Nanobody variants against a Desulfobacterales globin

A glutamate on one helix of this Desulfobacterales globin stands out in the binding site, touched by five residues of the starting nanobody. All structures and outcomes here come from computation, and none is an experimental measurement.

Target sequence: MNIEKLTEITPDLSKMPEKAISELSEKMDLLLAEMNEIMCKRPDVKSLVGEDNIQMMKDNHANHLRFVYSLLKQYNKKVLVDTVCWVYRSYRSRGFHVNYWAAQINTWIEIFKKHLSNTTYEAISPLYEWFSITIPHFSNLSDEELSNAQISVSCDKET

Starting nanobody: QVQLQESGGGLVQAGGSLRLSCAASGTTLSILAMGWYRQAPGKEREFVATIPKRLGPIYADSVKGRFTISRDNAKNTVYLQMNSLKPEDTAVYYCAVILVGRSGVAVPLQYWGQGTQVTVSS

This is the structural model for those sequences.
């Protein structure tokens, strides 16, 4: 699946309720703190992110929430897809294991279900469903681009 | 571990129809998405269709308008109705599911069935 198809299948977030955006913003510090605590306590965390990359993982958690908040305020399908493609490439090149993405997204879903109102959780869940179903596709694109002997990957394609 | 049982493959003439089904069992985890991939001899496995829990059905461009995916959540079963079949649809078709895992346990990205052969003769 290429960038054009990944962009086509993005959810429509342009009608996000202001209440959901406000709740995410109000709870951002709580959500971040719990994400960091849960992921750092995983017995396999160093296998997922690499021995020296715990702080980089925490930085990624903060960046994820800030990016999602920005998308909910001003949705853009191309920005979403291009950013995810770049994130996969950047973290894979730094030694993050492919299983990190599923671990991260599943953990966000559990944290949101615990701390967000049902209305806000239901409003953002199509985005997290898209994150989950696209993991194999973004993983394949990033690994192709990182190959030393190989072609330019479609992550740099305009669409 | 989740068990996936595909059925409905076979031999069909071009222009014909087949209906694939896949039942998922052996898990209490929520099934986020169910779908189909295919692999022709000497080719990489390619995406065919998926039906997520909350999003609408998603199709590869090569099958859009000819194939219809659906799911029965009570039976944890996904179906692929394949109409207007072409010789280039000949492949092994694999059922795939994505589960929502627990935060303290690493969970594979996707689980795969053993596949069912679809052969479209000209």
């Amino acid at each position: 699946m290429n960038i054009e198809k990944l962009t086509e299948i993005t959810p429509d977030l342009s009608k996000m309720p202001e209440k959901a955006i406000s709740e995410l913003s109000e709870k951002m510090d709580l959500l971040l703190a719990e994400m960091n605590e849960i992921m750092c306590k995983r017995p396999d965390v160093k296998s997922l992110v690499g021995e020296d990359n715990i702080q980089m993982m925490k930085d990624n958690h903060a960046n994820h929430l800030r990016f999602v908040y920005s998308l909910l305020k001003q949705y853009n399908k191309k920005v979403l897809v291009d950013t995810v493609c770049w994130v996969y490439r950047s973290y894979r090149s730094r030694g993050f294991h492919v299983n990190y993405w599923a671990a991260q997204i599943n953990t966000w879903i559990e944290i949101f279900k615990k701390h967000l109102s049902n209305t806000t959780y239901e409003a953002i869940s199509p985005l997290y469903e898209w994150f989950s179903i696209t993991i194999p596709h973004f993983s394949n694109l990033s690994d192709e681009e990182l190959s030393n002997a190989q072609i330019s990957v479609s992550c740099d394609k305009e669409t | 571990q989740v068990q996936l049982q595909e059925s409905g493959g076979g031999l069909v003439q071009a222009g014909g129809s087949l209906r694939l089904s896949c039942a998922a069992s052996g898990t209490t985890l929520s099934i986020l998405a169910m779908g189909w991939y295919r692999q022709a001899p000497g080719k990489e496995r390619e995406f065919v269709a998926t039906i997520p829990k909350r999003l609408g059905p998603i199709y590869a461009d090569s099958v859009k308008g000819r194939f219809t995916i659906s799911r029965d959540n009570a039976k944890n079963t996904v179906y692929l109705q394949m109409n207007s079949l072409k010789p280039e649809d000949t492949a092994v078709y694999y059922c795939a599911v994505i589960l929502v895992g627990r935060s303290g346990v690493a969970v594979p990205l996707q689980y795969w069935g053993q596949g069912t052969q679809v052969t479209v003769s000209s």

Numbering is sequential along each chain, with no antibody scheme. The glutamate is target Glu129, met by the binder's CDR1 and CDR2. CDR3 reaches target Ala102, Glu110 and Ile133, while the framework meets target Lys5 and His137. Mutations are always in the binder, and the reference is the best design so far.

The first variant changes Lys53 to Tyr and Leu55 to Asn in CDR2, and predicted affinity falls. In the reference, both make backbone hydrogen bonds to target Glu129, and Leu55 also lies against target Pro11 and Trp130. Polar asparagine may suit that nonpolar patch poorly, but the variant cannot be placed reliably.

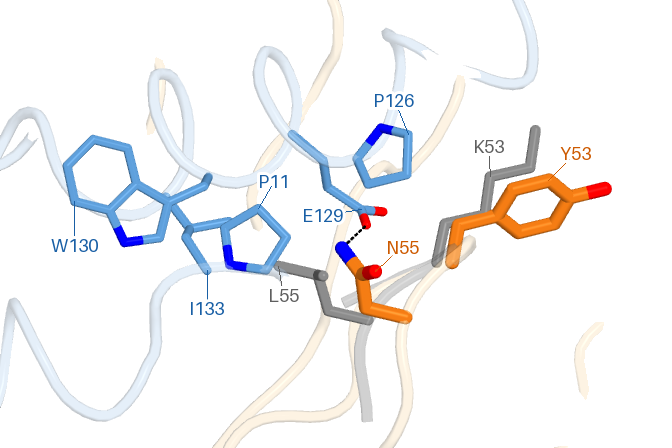
Leu55 to Asn and Lys53 to Tyr near target Pro11, Glu129 and Trp130, with old side chains gray, new ones orange and target residues blue. Only one of the repeated predictions is pictured each time, with dashes for its possible hydrogen bonds; only those that persist from model to model count as bonds in the text.

With Leu55 to Ile and, in CDR3, Ala106 to Gly, computed binding goes down. Ala106 only grazes target Arg42 and Asp44. Isoleucine's branching near the backbone could disturb CDR2, or glycine could loosen CDR3; there is no dependable pose to check either idea.

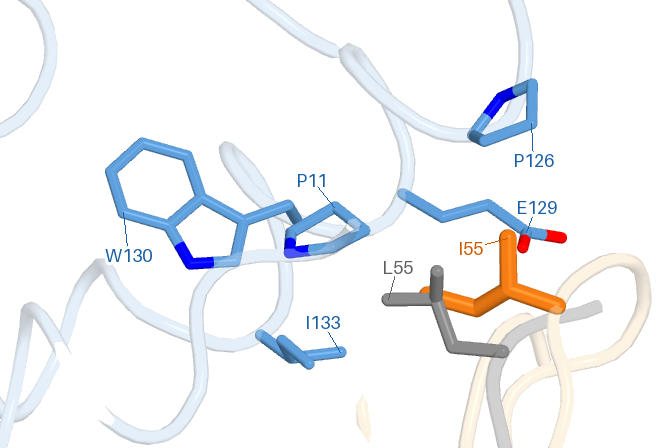
Leu55 to Ile beside target Pro11, Glu129 and Trp130.

Ile98 to Ser and Ser103 to Thr, both in CDR3, give lower predicted affinity. Ile98 rests on target Ile133, and Ser103 hydrogen-bonds to target Glu110. Losing hydrophobic bulk is a plausible cost, as is crowding by threonine's methyl group, though the new binding geometry is uncertain.

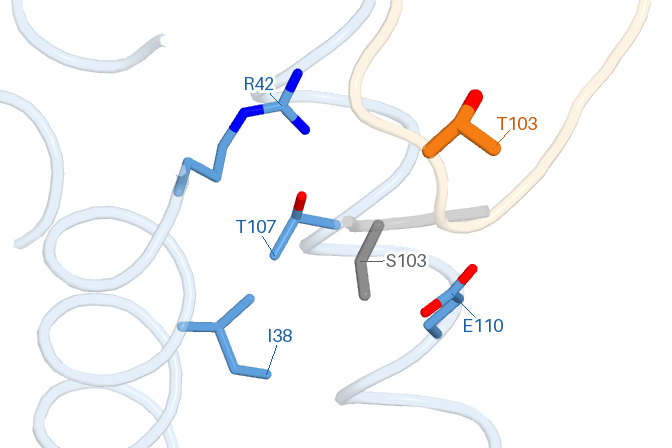
Ser103 to Thr, overlaid on the earlier pose, with target Thr107 and Glu110.

When Arg54 to Tyr in CDR2 accompanies Ala106 to Pro, predicted affinity rises. Position 54 gives up a salt bridge to target Glu122 and a hydrogen bond to Ser125, while adding packing against target Pro126. Proline makes the same marginal contacts as alanine but might stiffen CDR3. This variant cannot separate their contributions, and both enter the reference.

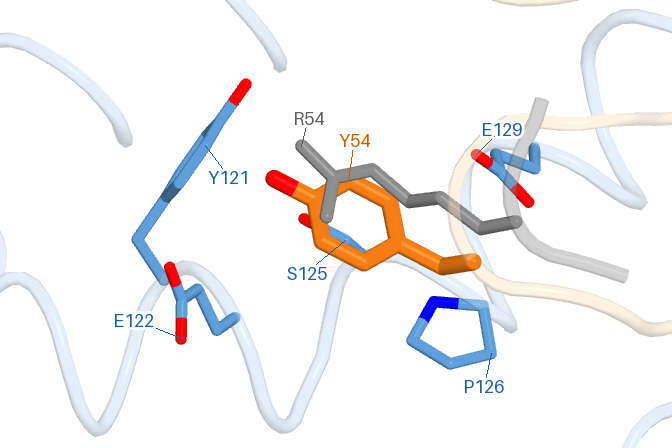
Arg54 to Tyr alongside target Glu122, Ser125, Pro126 and Glu129.

Pro106 to Lys with Leu109 to Met, both in CDR3, leaves computed binding about the same. Lysine stays at the fringe of the interface. Methionine keeps contact with target Ala102 and exchanges Ile135 for Asn106, while binder Ser103 loses a hydrogen bond to target Glu110. Neither mutation is kept.

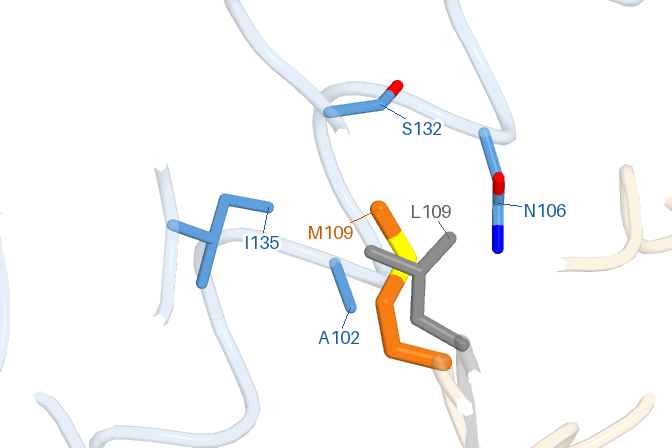
Leu109 to Met among target Ala102, Asn106 and Ile135.

Pairing Pro52 to Ala in CDR2 with Leu109 to Tyr improves the modelled interface greatly. Alanine sits against target Glu129, as proline does. Tyrosine retains leucine's contacts with target Ala102 and Ile135, adds Ser132 and Pro136, and hydrogen-bonds to the target backbone at Ser132 and Ile133. Binder Leu32 also gains contact with target Ser132, and binder Ala33 and Thr50 with target Ile133. A ring tipped with a hydroxyl seems well suited to nonpolar surface beside accessible backbone, although alanine may also help CDR2 settle. Both mutations carry forward.

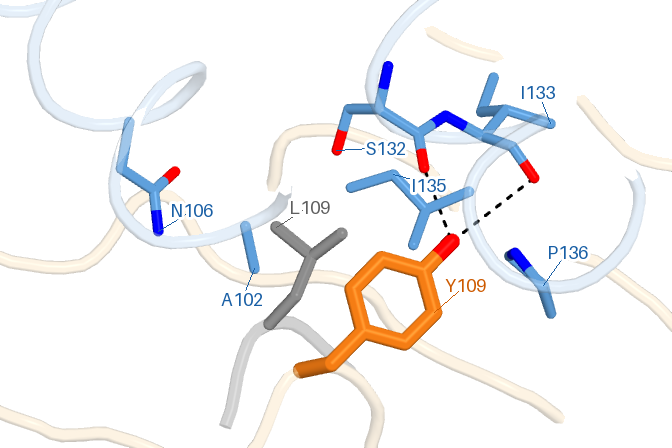
Leu109 to Tyr with target Ala102, Ser132, Ile133, Ile135 and Pro136.

Next come Tyr54 to Arg and, in CDR3, Gly101 to Ile, and predicted affinity is lower. Arginine forms salt bridges with target Glu122 and Glu129, which tyrosine cannot, while binder Lys53 loses its backbone hydrogen bond to that Glu129. Position 101 just brushes target Asn106 either way. The contacts offer no clear explanation, and the reference stands.

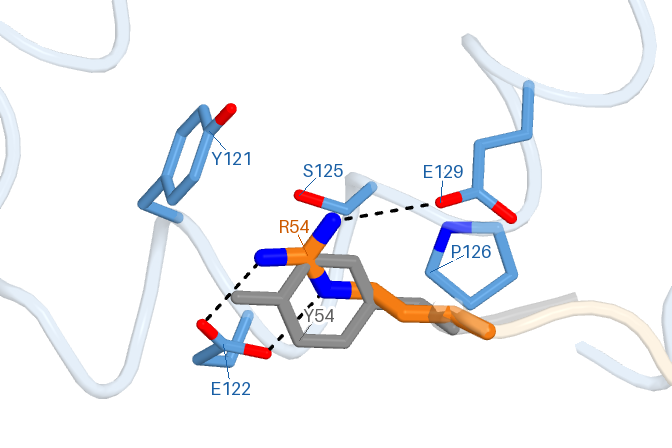
Tyr54 to Arg near target Glu122, Ser125 and Glu129.

Thr50 to Pro and Ala52 to Ser, both in CDR2, send computed binding sharply down. Proline still touches target Ile133, and serine adds a hydrogen bond to target Glu129. However, two hydrogen bonds disappear, from binder Lys53 to target Glu129 and from binder Tyr109 to target Ile133. Proline may distort the strand leading into CDR2, but its effect is not isolated.

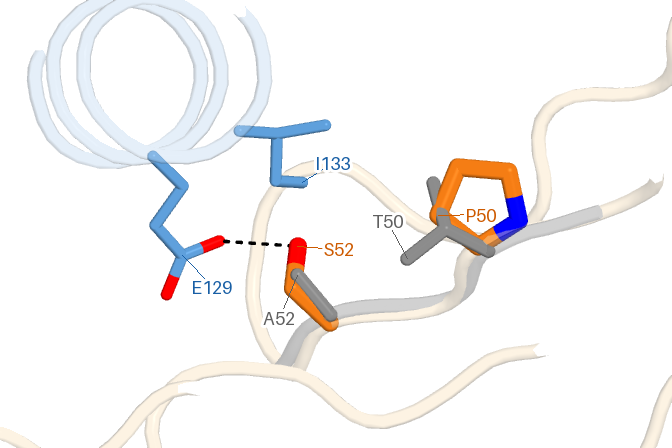
Ala52 to Ser and Thr50 to Pro facing target Glu129 and Ile133.

After Ile98 to Leu and Pro106 to Arg, the modelled interface deteriorates. Leucine keeps contact with target Ile133 and adds Ser132, while arginine skims target Asn99 instead of Arg42 and Asp44. These small changes do not account for the decline.

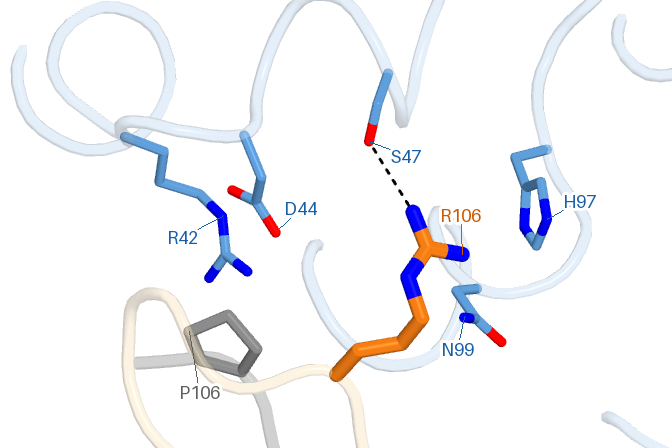
Pro106 to Arg with target Arg42, Asp44 and Asn99.

For Ala52 to Arg combined with Val105 to Asp in CDR3, predicted affinity falls steeply, and no trustworthy pose emerges. In the reference, Ala52 adjoins target Glu129 and Val105 lightly touches target Arg42, so both new charges look complementary. One possibility is that arginine does not fit the space alanine occupies.

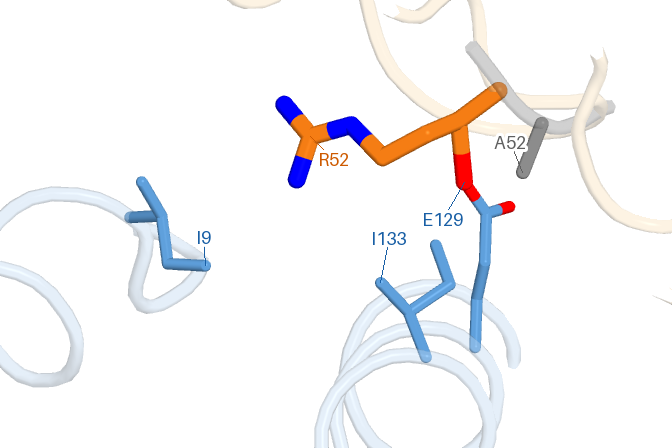
Ala52 to Arg among target Ile9, Glu129 and Ile133.

With Tyr54 to Arg alone, computed binding goes up. Arginine preserves the packing along target Ser125, Pro126 and Glu129 and adds salt bridges to Glu122 and Glu129. Among other adjustments, binder Ile58 gains contact with target Ile133 as binder Ala33 draws away, and binder Lys53 again loses its backbone hydrogen bond. Charge pairing probably outweighs those losses, and Arg54 joins the reference. This implicates Ile101 in the earlier variant that restored arginine. It also suggests that Pro106 drove the gain it shared with Tyr54, though the background has since changed.

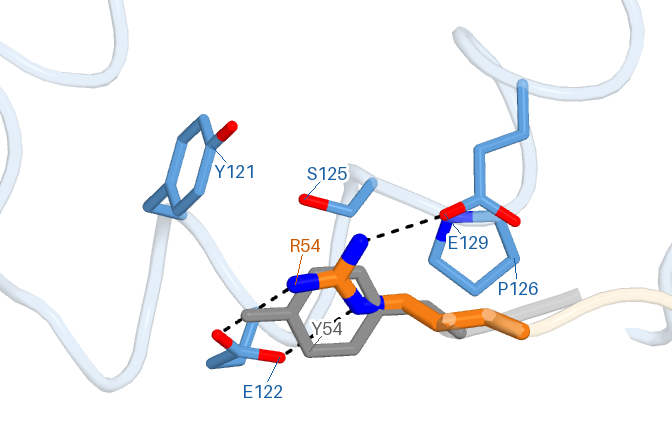
Tyr54 to Arg beside target Glu122, Ser125, Pro126 and Glu129.

Leu32 to Phe in CDR1 makes predicted affinity much lower. The ring keeps leucine's contacts with target Glu129 and Ser132 and reaches target Ile109 and Tyr128, but binder Pro106 loses its packing against target Pro43 and Asp44. The added bulk may prop the nanobody away from the far edge of the site.

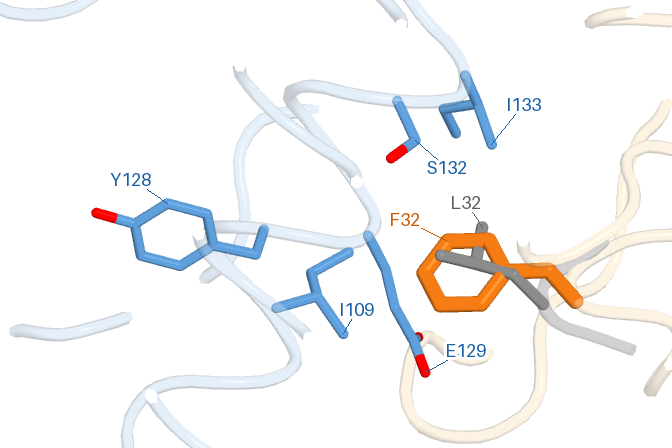
Leu32 to Phe amid target Ile109, Tyr128, Glu129 and Ser132.

On changing Ala33 to Ser in CDR1 and Gly101 to Tyr, the modelled interface deteriorates markedly. Position 33 still scarcely reaches target Ile133, and position 101 keeps the backbone hydrogen bond that the reference now makes to target Asn106, so the contacts leave this unexplained. Taken with the Ile101 result, it suggests that CDR3 benefits from glycine's small size or backbone freedom.

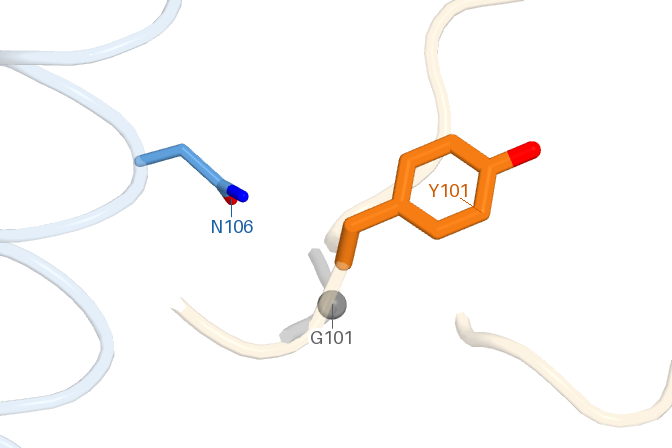
Gly101 to Tyr next to target Asn106.

Leu99 to Ser and Val100 to Ala shorten neighbouring CDR3 side chains, and computed binding goes down. Position 99 remains peripheral, while position 100 leaves target Ile109 for Asn106. The nanobody shifts: its Leu32 moves from target Glu129 to Ala102 and Asn106, and its Arg54 loses packing against target Ser125 and Pro126. The larger hydrophobic pair may help hold the binder in register.

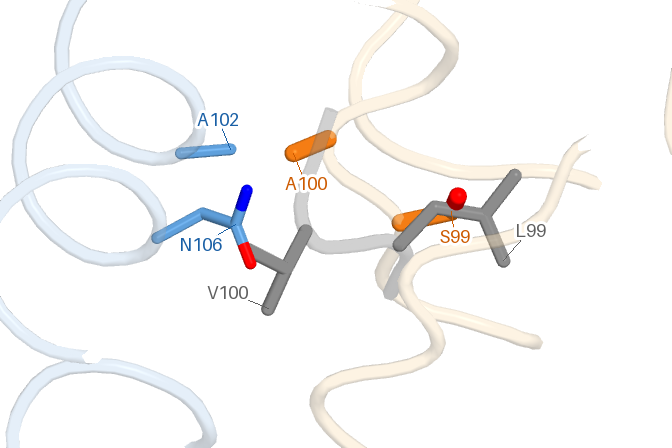
Val100 to Ala and Leu99 to Ser near target Ala102 and Asn106, with the old binder overlaid on the new pose.

In a variant carrying Ser103 to Lys and Val105 to Gln, predicted affinity falls. Glutamine keeps valine's backbone hydrogen bond to target Arg42. Lysine retains the backbone bond to target Glu110 and reaches Ile38, but loses serine's side-chain hydrogen bond and its fit against target Thr107 and Glu110. It also approaches target Lys114, where repulsion probably adds to the cost.

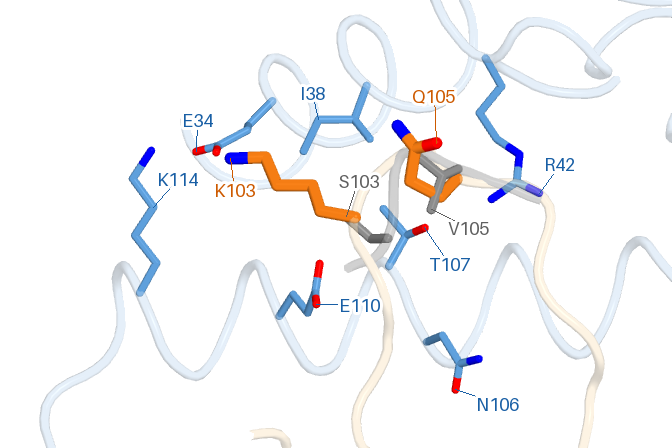
Ser103 to Lys and Val105 to Gln with target Ile38, Arg42, Glu110 and Lys114.

The best design overall is the reference obtained by restoring Arg54 alone. It differs from the start by Pro52 to Ala, Ala106 to Pro and Leu109 to Tyr, with far higher predicted affinity and a confidently modelled interface.

Final nanobody: QVQLQESGGGLVQAGGSLRLSCAASGTTLSILAMGWYRQAPGKEREFVATIAKRLGPIYADSVKGRFTISRDNAKNTVYLQMNSLKPEDTAVYYCAVILVGRSGVPVPYQYWGQGTQVTVSS

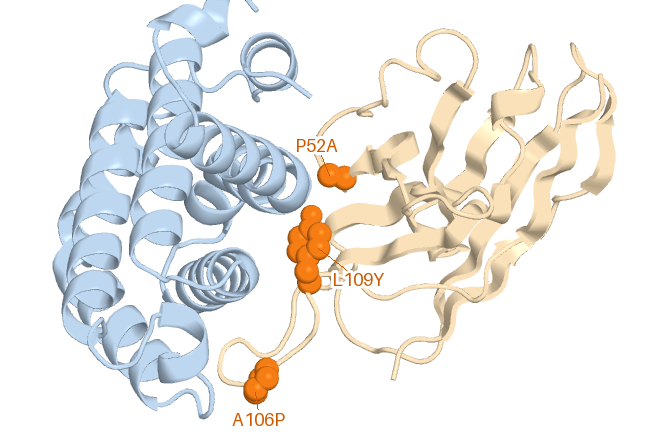
The final complex, with the target pale blue, the binder pale orange and side chains that differ from the start as orange spheres.

Against this target, the predictions favor a binder that combines charge pairing with closely fitted hydrophobic contacts. In CDR2, that means a positive Arg54 between target Glu122 and Glu129, a small Ala52, and a nonpolar Leu55 against target Pro11 and Trp130. In CDR3, it means an aromatic Tyr109 that covers target Ala102, Ile135 and Pro136 while hydrogen-bonding to the target backbone, aliphatic Ile98 and Val100 against target Ile133 and Ile109, and a compact Ser103 bonded to target Glu110. Binder Pro106 may help shape the loop at the rim.

The predictions most directly disfavor extra bulk at binder positions 32 and 101. Paired mutations argue more tentatively against proline at 50, arginine at 52, small polar replacements at 55 and 98, and lysine at 103. An added local contact can accompany lower predicted affinity, so each mutation needs judging across the whole interface.